Designing a minibinder against a bacterial DUF1801 domain-containing protein

Target sequence: MPESYIDSLRAVESAMRFAPPDMLEILLEVRSIALGVKPDAAQRIRRTGITLFDPRKGGTITGGICFVDILEGFVRVRFGRGVFLDDPKELLRGKQKYMRYLNIHSFSDAPWEDLESVIRESAMLDESVVRNSPLWPVHTRKGRGTQ

Starting binder: PSQAYREASAAVYMGYEPDDIAPEDLGEAYKEAIRLGNFDLARRILEKVLRQAPEDPSFLERFKRAA

Folding the sequences together gives this model.
């Protein structure tokens, strides 16, 4: 394990000590899966959760892999570009334009292998696919629309 | 365009919440929300910044400079 990985784990545990132990365990497993998929992912700690992102692509928004939040009685894993992800098992929920999510209520019932697959799709999502989509904001696609 | 501009533009157009936006990008996101007439988002960004300002006065100054 890289030294920065160990330091960031301790930081997450400290920041999330408000959480019930079972919710923290779920958040930490999601984190572990994301870092297994993308070992050089960066992490942003938020008040009630964490964001994993690829710093080579951008910040938490443009480089976002997943947002993990501890809520009352469950952990929510959000995918900012969820609408673009290949999700053949229909694991993800949500009606928002882009964002999709999964709620995890217990460690033992979580679909960890399927979640890893979705996290991998999110981490590997090509930025050009997103920018060229008709779902992407018109201002950012204006030059492309004339090709 | 800068990385902060790209982050802010994406956040505003894709409808992210202020709490999802990195603190250092909130000023650009505020400006972008205003530019596009999304005054509800601009208000919510400002509210988040003002909630944090008593804890970190330099944060408010950085936000003002960007906005």
């Amino acid at each position: 394990m890289p030294e920065s990985y160990i330091d960031s784990l301790r930081a997450v545990e400290s920041a999330m000590r408000f959480a019930p132990p079972d919710m923290l365990e779920i958040l930490l497993e999601v984190r572990s899966i994301a870092l297994g998929v993308k070992p050089d992912a960066a992490q942003r700690i938020r008040r009630t959760g964490i964001t994993l992102f690829d710093p080579r692509k951008g910040g938490t928004i443009t480089g976002g892999i997943c947002f993990v939040d501890i809520l009352e009685g469950f952990v929510r894993v959000r995918f900012g570009r969820g609408v673009f992800l290949d999700d053949p098992k229909e694991l993800l929920r949500g009606k928002q334009k882009y964002m999709r999510y999964l709620n995890i209520h217990s460690f033992s019932d979580a679909p960890w292998e399927d979640l890893e697959s979705v996290i991998r799709e999110s981490a590997m999502l090509d930025e050009s696919v997103v920018r060229n989509s008709p779902l992407w904001p018109v201002h950012t696609r204006k030059g492309r629309g004339t090709q | 365009p800068s990385q902060a501009y790209r982050e802010a533009s994406a956040a505003v157009y894709m409808g992210y919440e202020p709490d999802d936006i990195a603190p250092e990008d909130l000023g650009e996101a505020y400006k972008e929300a205003i530019r596009l007439g999304n005054f509800d988002l601009a208000r919510r960004i400002l509210e988040k910044v003002l909630r944090q300002a008593p804890e970190d006065p330099s944060f408010l100054e950085r936000f003002k400079r960007a906005a």

All structures here were generated by a model, and every effect on binding was predicted by scoring them, not measured.

The first design put histidine in place of the binder's Ala10, tryptophan in place of Tyr16 and glutamate in place of Asp20. It was far inferior by the score to the starting binder, our baseline, and had no reliable pose. Two of the replaced residues belonged to a binder loop: Tyr16 had rested against the target's Ile61, Phe67 and Met99, and Asp20 had formed a salt bridge with its Arg78. Larger side chains may have fitted poorly there.

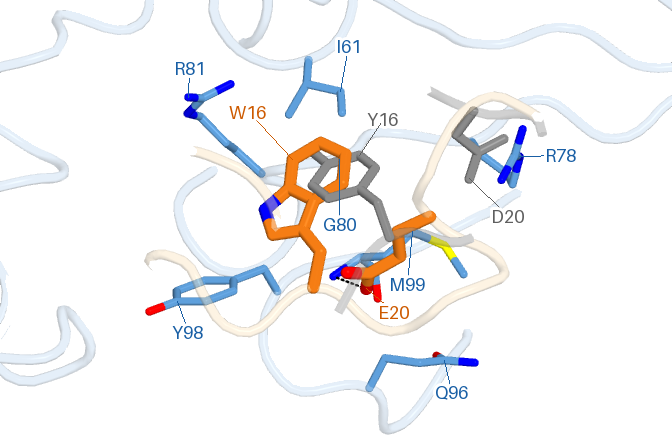
Tryptophan in place of Tyr16 and glutamate in place of Asp20 near Ile61, Arg78 and Met99, with old side chains gray, new ones orange and target residues blue. In every panel, a dashed line is a polar contact in that particular model; the description keeps to bonds found in a majority of the models.

Next came tryptophan in place of Tyr16, glutamate in place of Asp19 and lysine in place of Arg51. Again the result was far inferior, with no dependable pose. Asp19 had only grazed the target's Arg46, and Arg51 had no lasting contact, so suspicion fell on the bulky tryptophan.

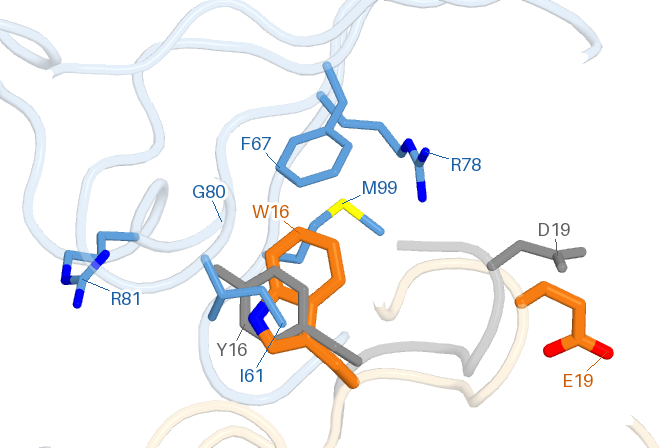
Tryptophan in place of Tyr16 and glutamate in place of Asp19, with the target's Ile61, Phe67 and Met99.

With histidine in place of Tyr16, phenylalanine in place of Leu36 and asparagine in place of Arg51, the design scored as far inferior. The model could not place it confidently. Of the replaced residues, only Tyr16 had steadily touched the target, and a smaller, more polar ring plausibly suited that hydrophobic patch less well.

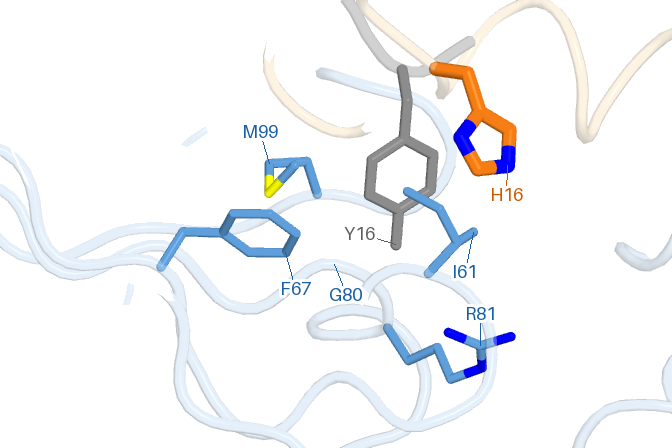
Histidine in place of Tyr16, overlaid on the baseline pose near the target's Ile61, Phe67 and Met99.

Glutamine in place of Met14, leucine in place of Tyr16 and alanine in place of Gly27 gave a far inferior score and an uncertain pose. Met14, in the same loop as Tyr16, had lain against the target's Tyr98 and Trp136. Glutamine made that position polar while leucine removed a flat ring, and either could have hurt.

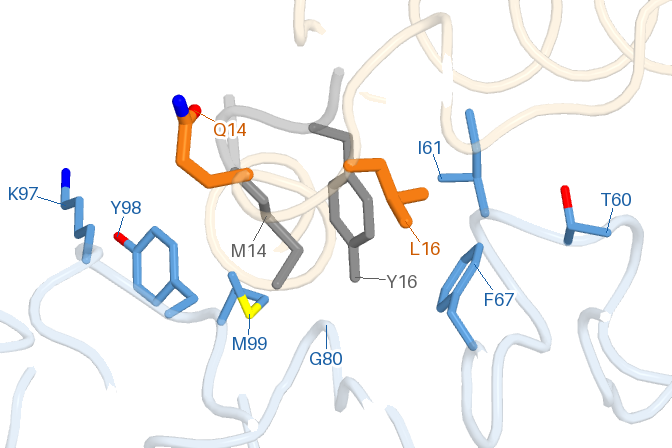
Leucine in place of Tyr16 and glutamine in place of Met14, with the target's Phe67, Tyr98 and Met99.

Another design carried serine in place of Tyr13, tyrosine in place of Met14 and tryptophan in place of Asp20. By the score it was far inferior. Serine gave up the first helix's packing against the target's Pro137 and His139, while Tyr14 traded Trp136 for Ile61 and a hydrogen bond to Arg81. Trp20 packed widely but could not form the Arg78 salt bridge. The pose shifted and Tyr16 left Phe67 and Met99, so the new contacts apparently came at the expense of more useful ones.

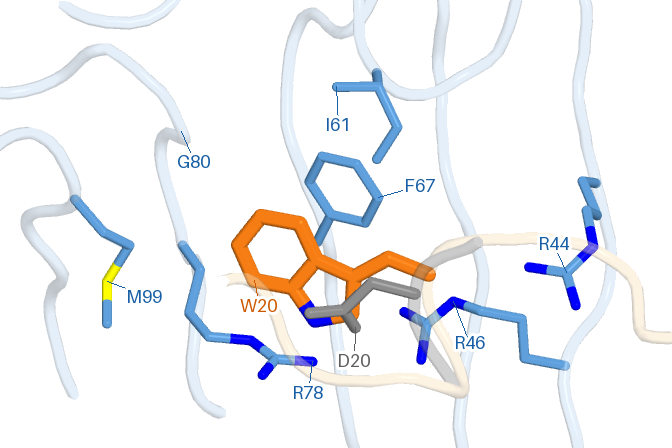
Tryptophan in place of Asp20, with the target's Ile61, Phe67, Arg78 and Met99.

Leucine in place of Met14, glutamate in place of Asp20 and lysine in place of Arg65 proved inferior to the baseline. Glutamate kept the Arg78 salt bridge, and position 65 stayed off the interface. Leucine, however, reached only the target's Tyr98 and not Trp136, and the binder's Glu24 lost its pairing with Arg44. Those losses may account for the drop.

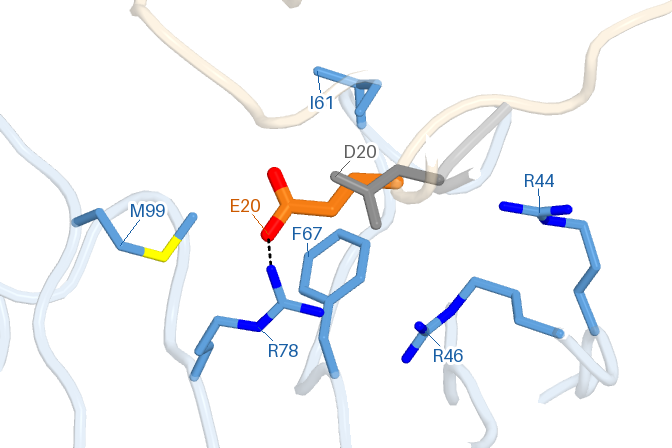
Glutamate in place of Asp20, with the target's Arg44, Phe67 and Arg78.

Then came glutamate in place of Ala10, aspartate in place of Asn38 and tyrosine in place of Phe39. This design was superior by the score and became the baseline, with all three replacements carried forward. Ala10, on the first helix, had hardly reached the target. Glutamate laid its carbon chain against the target's Ile61 and Trp136 and paired its charge with Arg81. Asp38 made only glancing contact and Tyr39 nothing steady, so Glu10 was the likeliest contributor, though it was not tested alone. The pose also shifted, bringing the binder's Gln3 to Thr62, Met14 to Pro137 and Asp19 to Arg44.

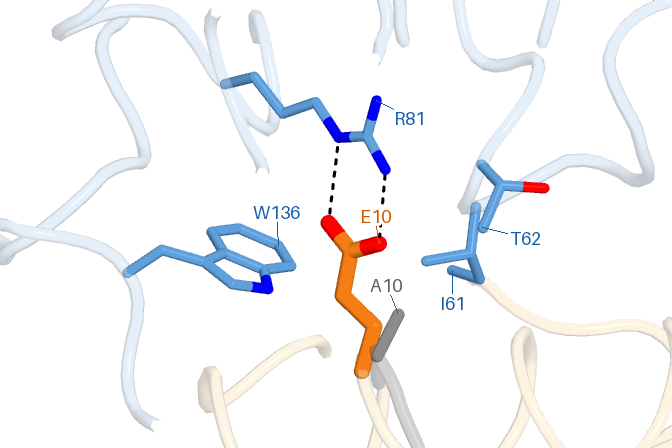
Glutamate in place of Ala10, with the target's Ile61, Arg81 and Trp136.

From there, leucine in place of Glu10, glycine in place of Tyr16 and asparagine in place of Glu55 yielded an inferior score. Leucine kept the target's Ile61 but lost Trp136 and Arg81, and glycine had no side chain to cover the hydrophobic patch. On the third helix, Asn55 surrendered a salt bridge with the target's Arg47. Each replacement removed something, so none could be singled out.

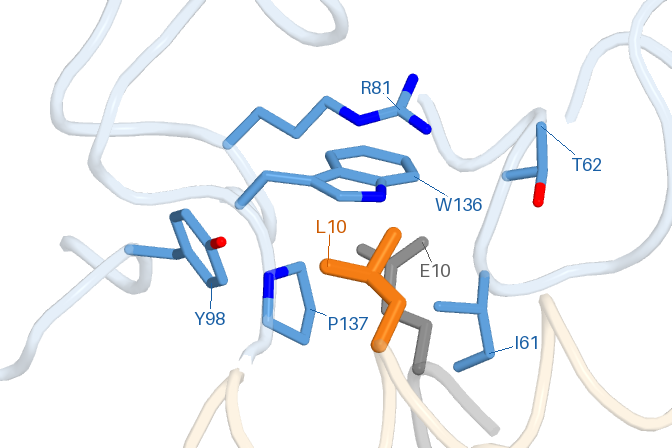
Leucine in place of Glu10, with the target's Ile61, Arg81 and Trp136.

The score was far inferior with tryptophan in place of Tyr5, asparagine in place of Asp20 and glutamate in place of Phe59. No trustworthy pose emerged. Tyr5 had merely brushed the target's His139, and Phe59 had no stable contact. Asparagine resembles aspartate in shape but is neutral, so losing the attraction to Arg78 was a plausible cause.

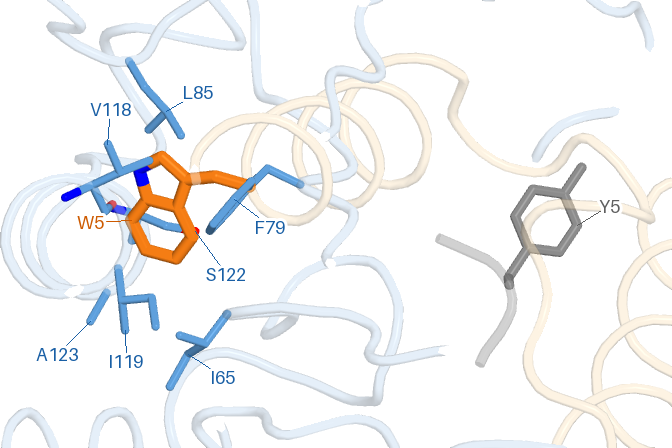
Tryptophan in place of Tyr5, overlaid on the baseline pose, with the target's Ile65, Phe79 and Leu85.

A related design had tryptophan in place of Tyr5, glutamate in place of Asp20 and leucine in place of Asp38. It too was far inferior and could not be placed reliably. Glutamate at position 20 had earlier managed to pair with the target's Arg78, so charge alone could not explain this. Its extra length or the accompanying replacements may have mattered.

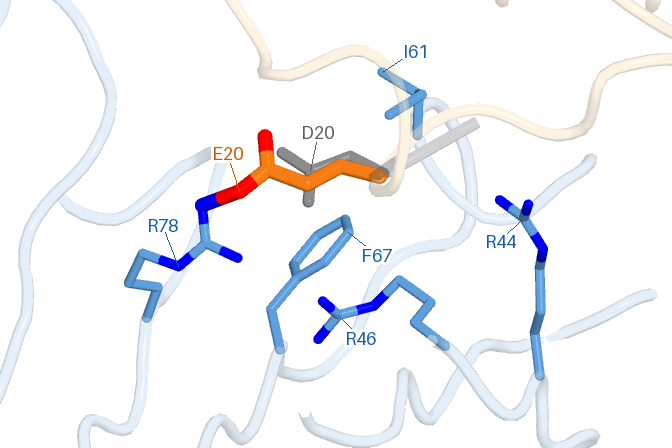
Glutamate in place of Asp20, with the target's Arg46, Phe67 and Arg78.

Aspartate in place of Glu10, arginine in place of Tyr13 and glycine in place of Phe59 made a design far inferior to the baseline. The shorter acid paired with the target's Arg131, abandoning Arg81, Ile61 and Trp136. Arg13 lost the tyrosine's contact with His139 and scarcely met Thr140. Glycine may also have destabilized the binder's fourth helix.

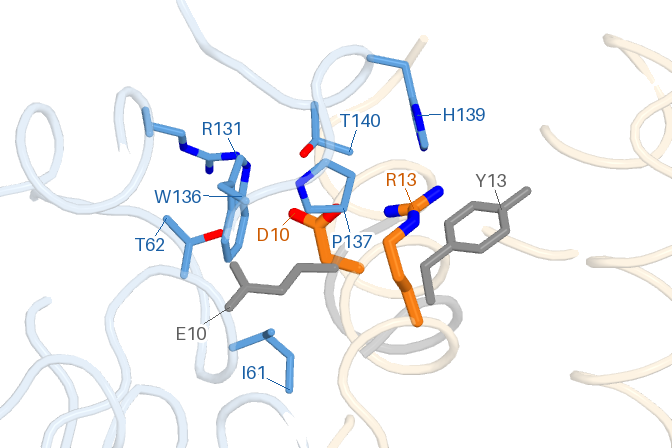
Aspartate in place of Glu10 and arginine in place of Tyr13, with the target's Arg131, Trp136 and His139.

Isoleucine in place of Tyr13, serine in place of Asp19 and glutamine in place of Glu55 came out inferior by the score. Isoleucine exchanged the target's His139 for Pro137. Asp19 had formed a salt bridge with Arg44, packed against Arg46 and hydrogen-bonded to the backbone of Arg47, whereas serine kept only a backbone hydrogen bond to Arg44. Gln55 lost the Arg47 salt bridge. Removing acids from this arginine-rich surface was probably costly.

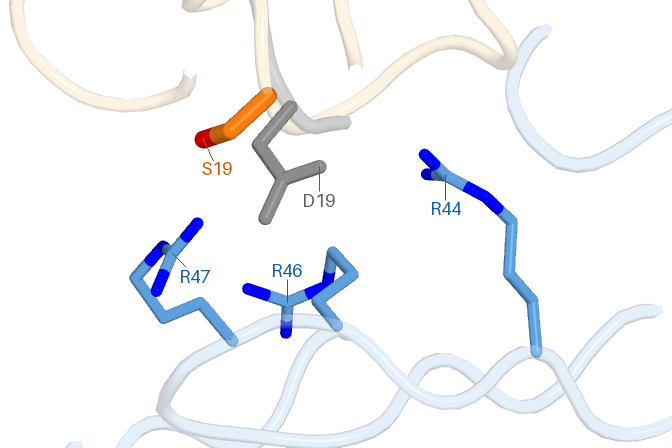
Serine in place of Asp19, with the target's Arg44, Arg46 and Arg47.

Aspartate in place of Pro1, phenylalanine in place of Tyr16 and glutamate in place of Asp38 were together inferior. Phenylalanine kept the tyrosine's packing against the target's Ile61, Phe67, Gly80 and Met99, and neither new acid held a contact. Yet the pose moved, taking Glu10 off Ile61 and Met14 off Pro137. The contacts did not reveal which replacement caused that.

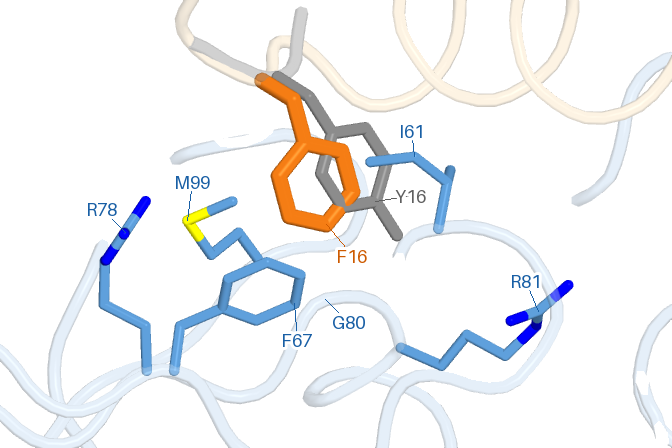
Phenylalanine in place of Tyr16, with the target's Ile61, Phe67, Gly80 and Met99.

With isoleucine in place of Pro1, leucine in place of Glu10 and arginine in place of Tyr13, the score was far inferior. In a shifted pose, leucine touched the target's Thr62 and Trp136 but lacked the Arg81 salt bridge. Arg13 sat close to the target's Arg141, where the like charges would be expected to repel.

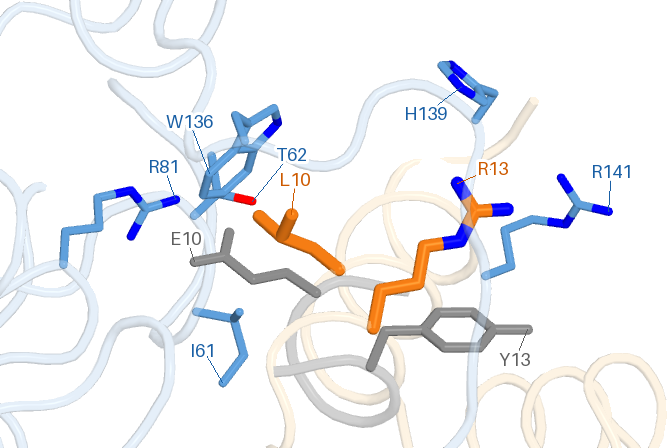
Leucine in place of Glu10 and arginine in place of Tyr13, with the target's Arg81, Trp136 and Arg141.

Aspartate in place of Tyr5, asparagine in place of Ser9 and proline in place of Glu10 also scored as far inferior. The binder adopted a different pose, in which positions 5 and 9 had no steady partner and Pro10 just grazed the target's Arg131. Proline lacks both the acid and a backbone hydrogen-bond donor, so it may have disturbed the first helix as well as its contacts.

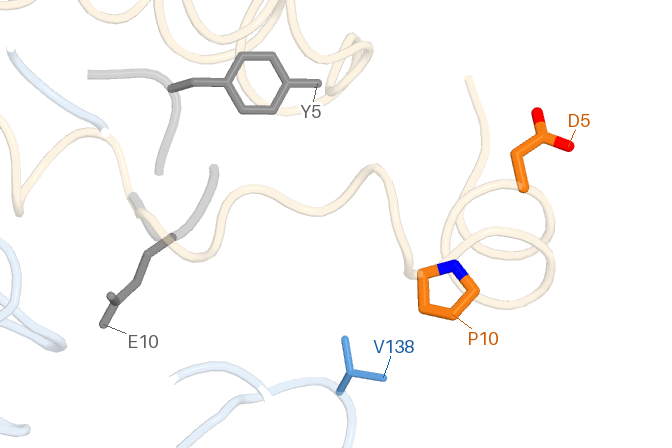
Proline in place of Glu10 and aspartate in place of Tyr5, with the earlier binder overlaid on the new pose and the target's Val138.

The next design had aspartate in place of Glu7, alanine in place of Arg35 and isoleucine in place of Glu55. Superior by the score, it became the baseline with all three retained. On the first helix, Asp7 preserved glutamate's hydrogen bonds to the target's backbone from Gly59 through Thr62, and a shorter, less flexible acid may have held that loop more easily. Ile55 packed against Arg47, showing that a superior design could do without that salt bridge. Ala35 had no steady contact, while the binder's Ala22 gained one with Arg44. No single replacement could be credited.

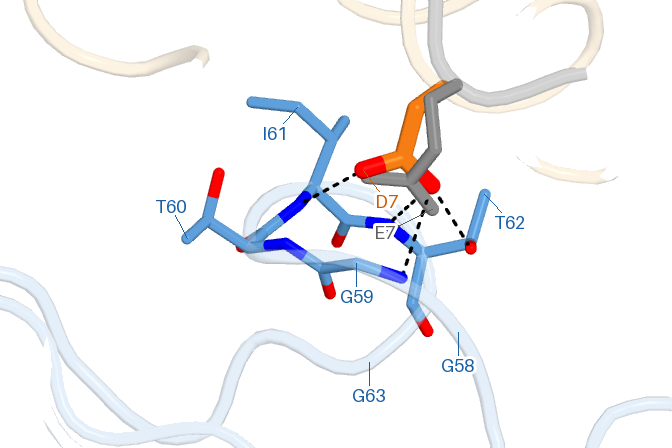
Aspartate in place of Glu7, with the target's loop from Gly58 to Gly63.

Glycine in place of Asp7, asparagine in place of Asp20 and alanine in place of Leu36 left the design far inferior, without a credible pose. Glycine removed the carboxylate that had held the target's loop, and asparagine removed a charge now paired with both Arg46 and Arg78. Leu36 had been marginal at the interface, so the lost acids were the likelier explanation.

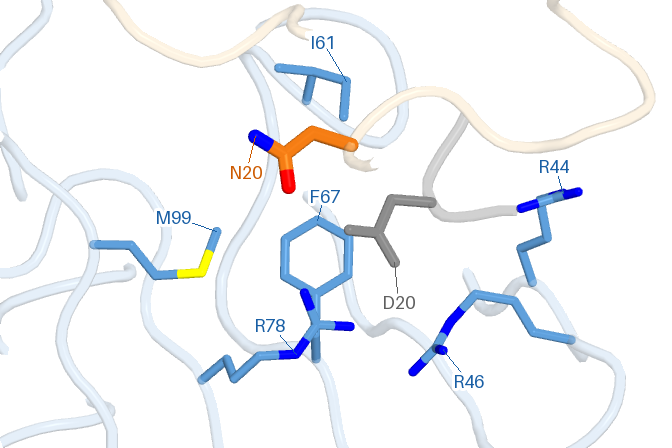
Asparagine in place of Asp20, overlaid on the baseline pose near the target's Arg46, Phe67 and Arg78.

Aspartate in place of Glu10, lysine in place of Glu17 and serine in place of Asp19 produced an inferior design. This time Asp10 reached the target's Arg81 as well as Arg131, but it lost Ile61 and approached the like-charged Glu127. Lys17 brought a positive charge close to Arg78, and Ser19 again forfeited the Arg44 salt bridge. Poorer charge matching probably contributed.

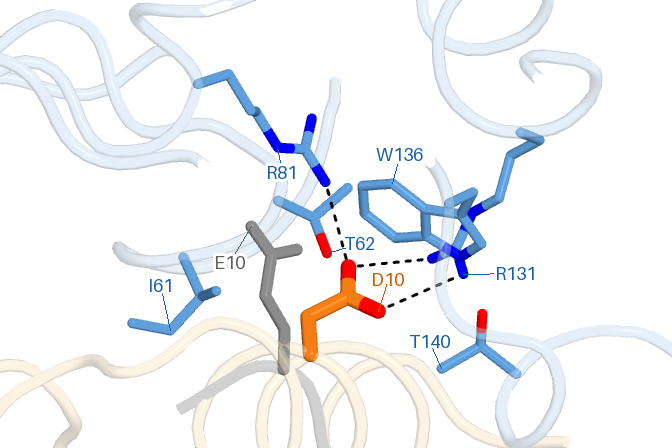
Aspartate in place of Glu10, with the target's Ile61, Arg81, Arg131 and Trp136.

The best design overall therefore carried Asp7, Glu10, Ala35, Asp38, Tyr39 and Ile55. It was far superior to the starting binder by the score, and its interface was predicted with confidence.

Final binder: PSQAYRDASEAVYMGYEPDDIAPEDLGEAYKEAIALGDYDLARRILEKVLRQAPIDPSFLERFKRAA

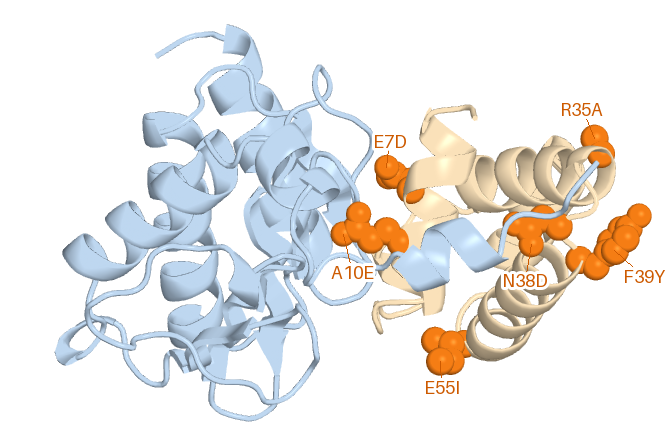
The final complex, with the target pale blue, the binder pale orange and side chains that differ from the start as orange spheres.

For this target, the predictions favored acids arranged around a hydrophobic center. On the binder's first helix, they favored an acid at position 7 for the target's Gly59 to Thr62 backbone, and glutamate at 10 to pair with Arg81 while packing against Ile61 and Trp136. In the following loop, they favored methionine at 14 against Tyr98, tyrosine at 16 over Ile61, Phe67 and Met99, and aspartates at 19 and 20 facing Arg44, Arg46 and Arg78. Position 55 could meet Arg47 with a hydrophobic side chain. Although replacements were always tested in groups, the predictions argued against positive charges at 13 or 17, neutral residues at 19 or 20, proline in the first helix, and anything tried in place of Tyr16.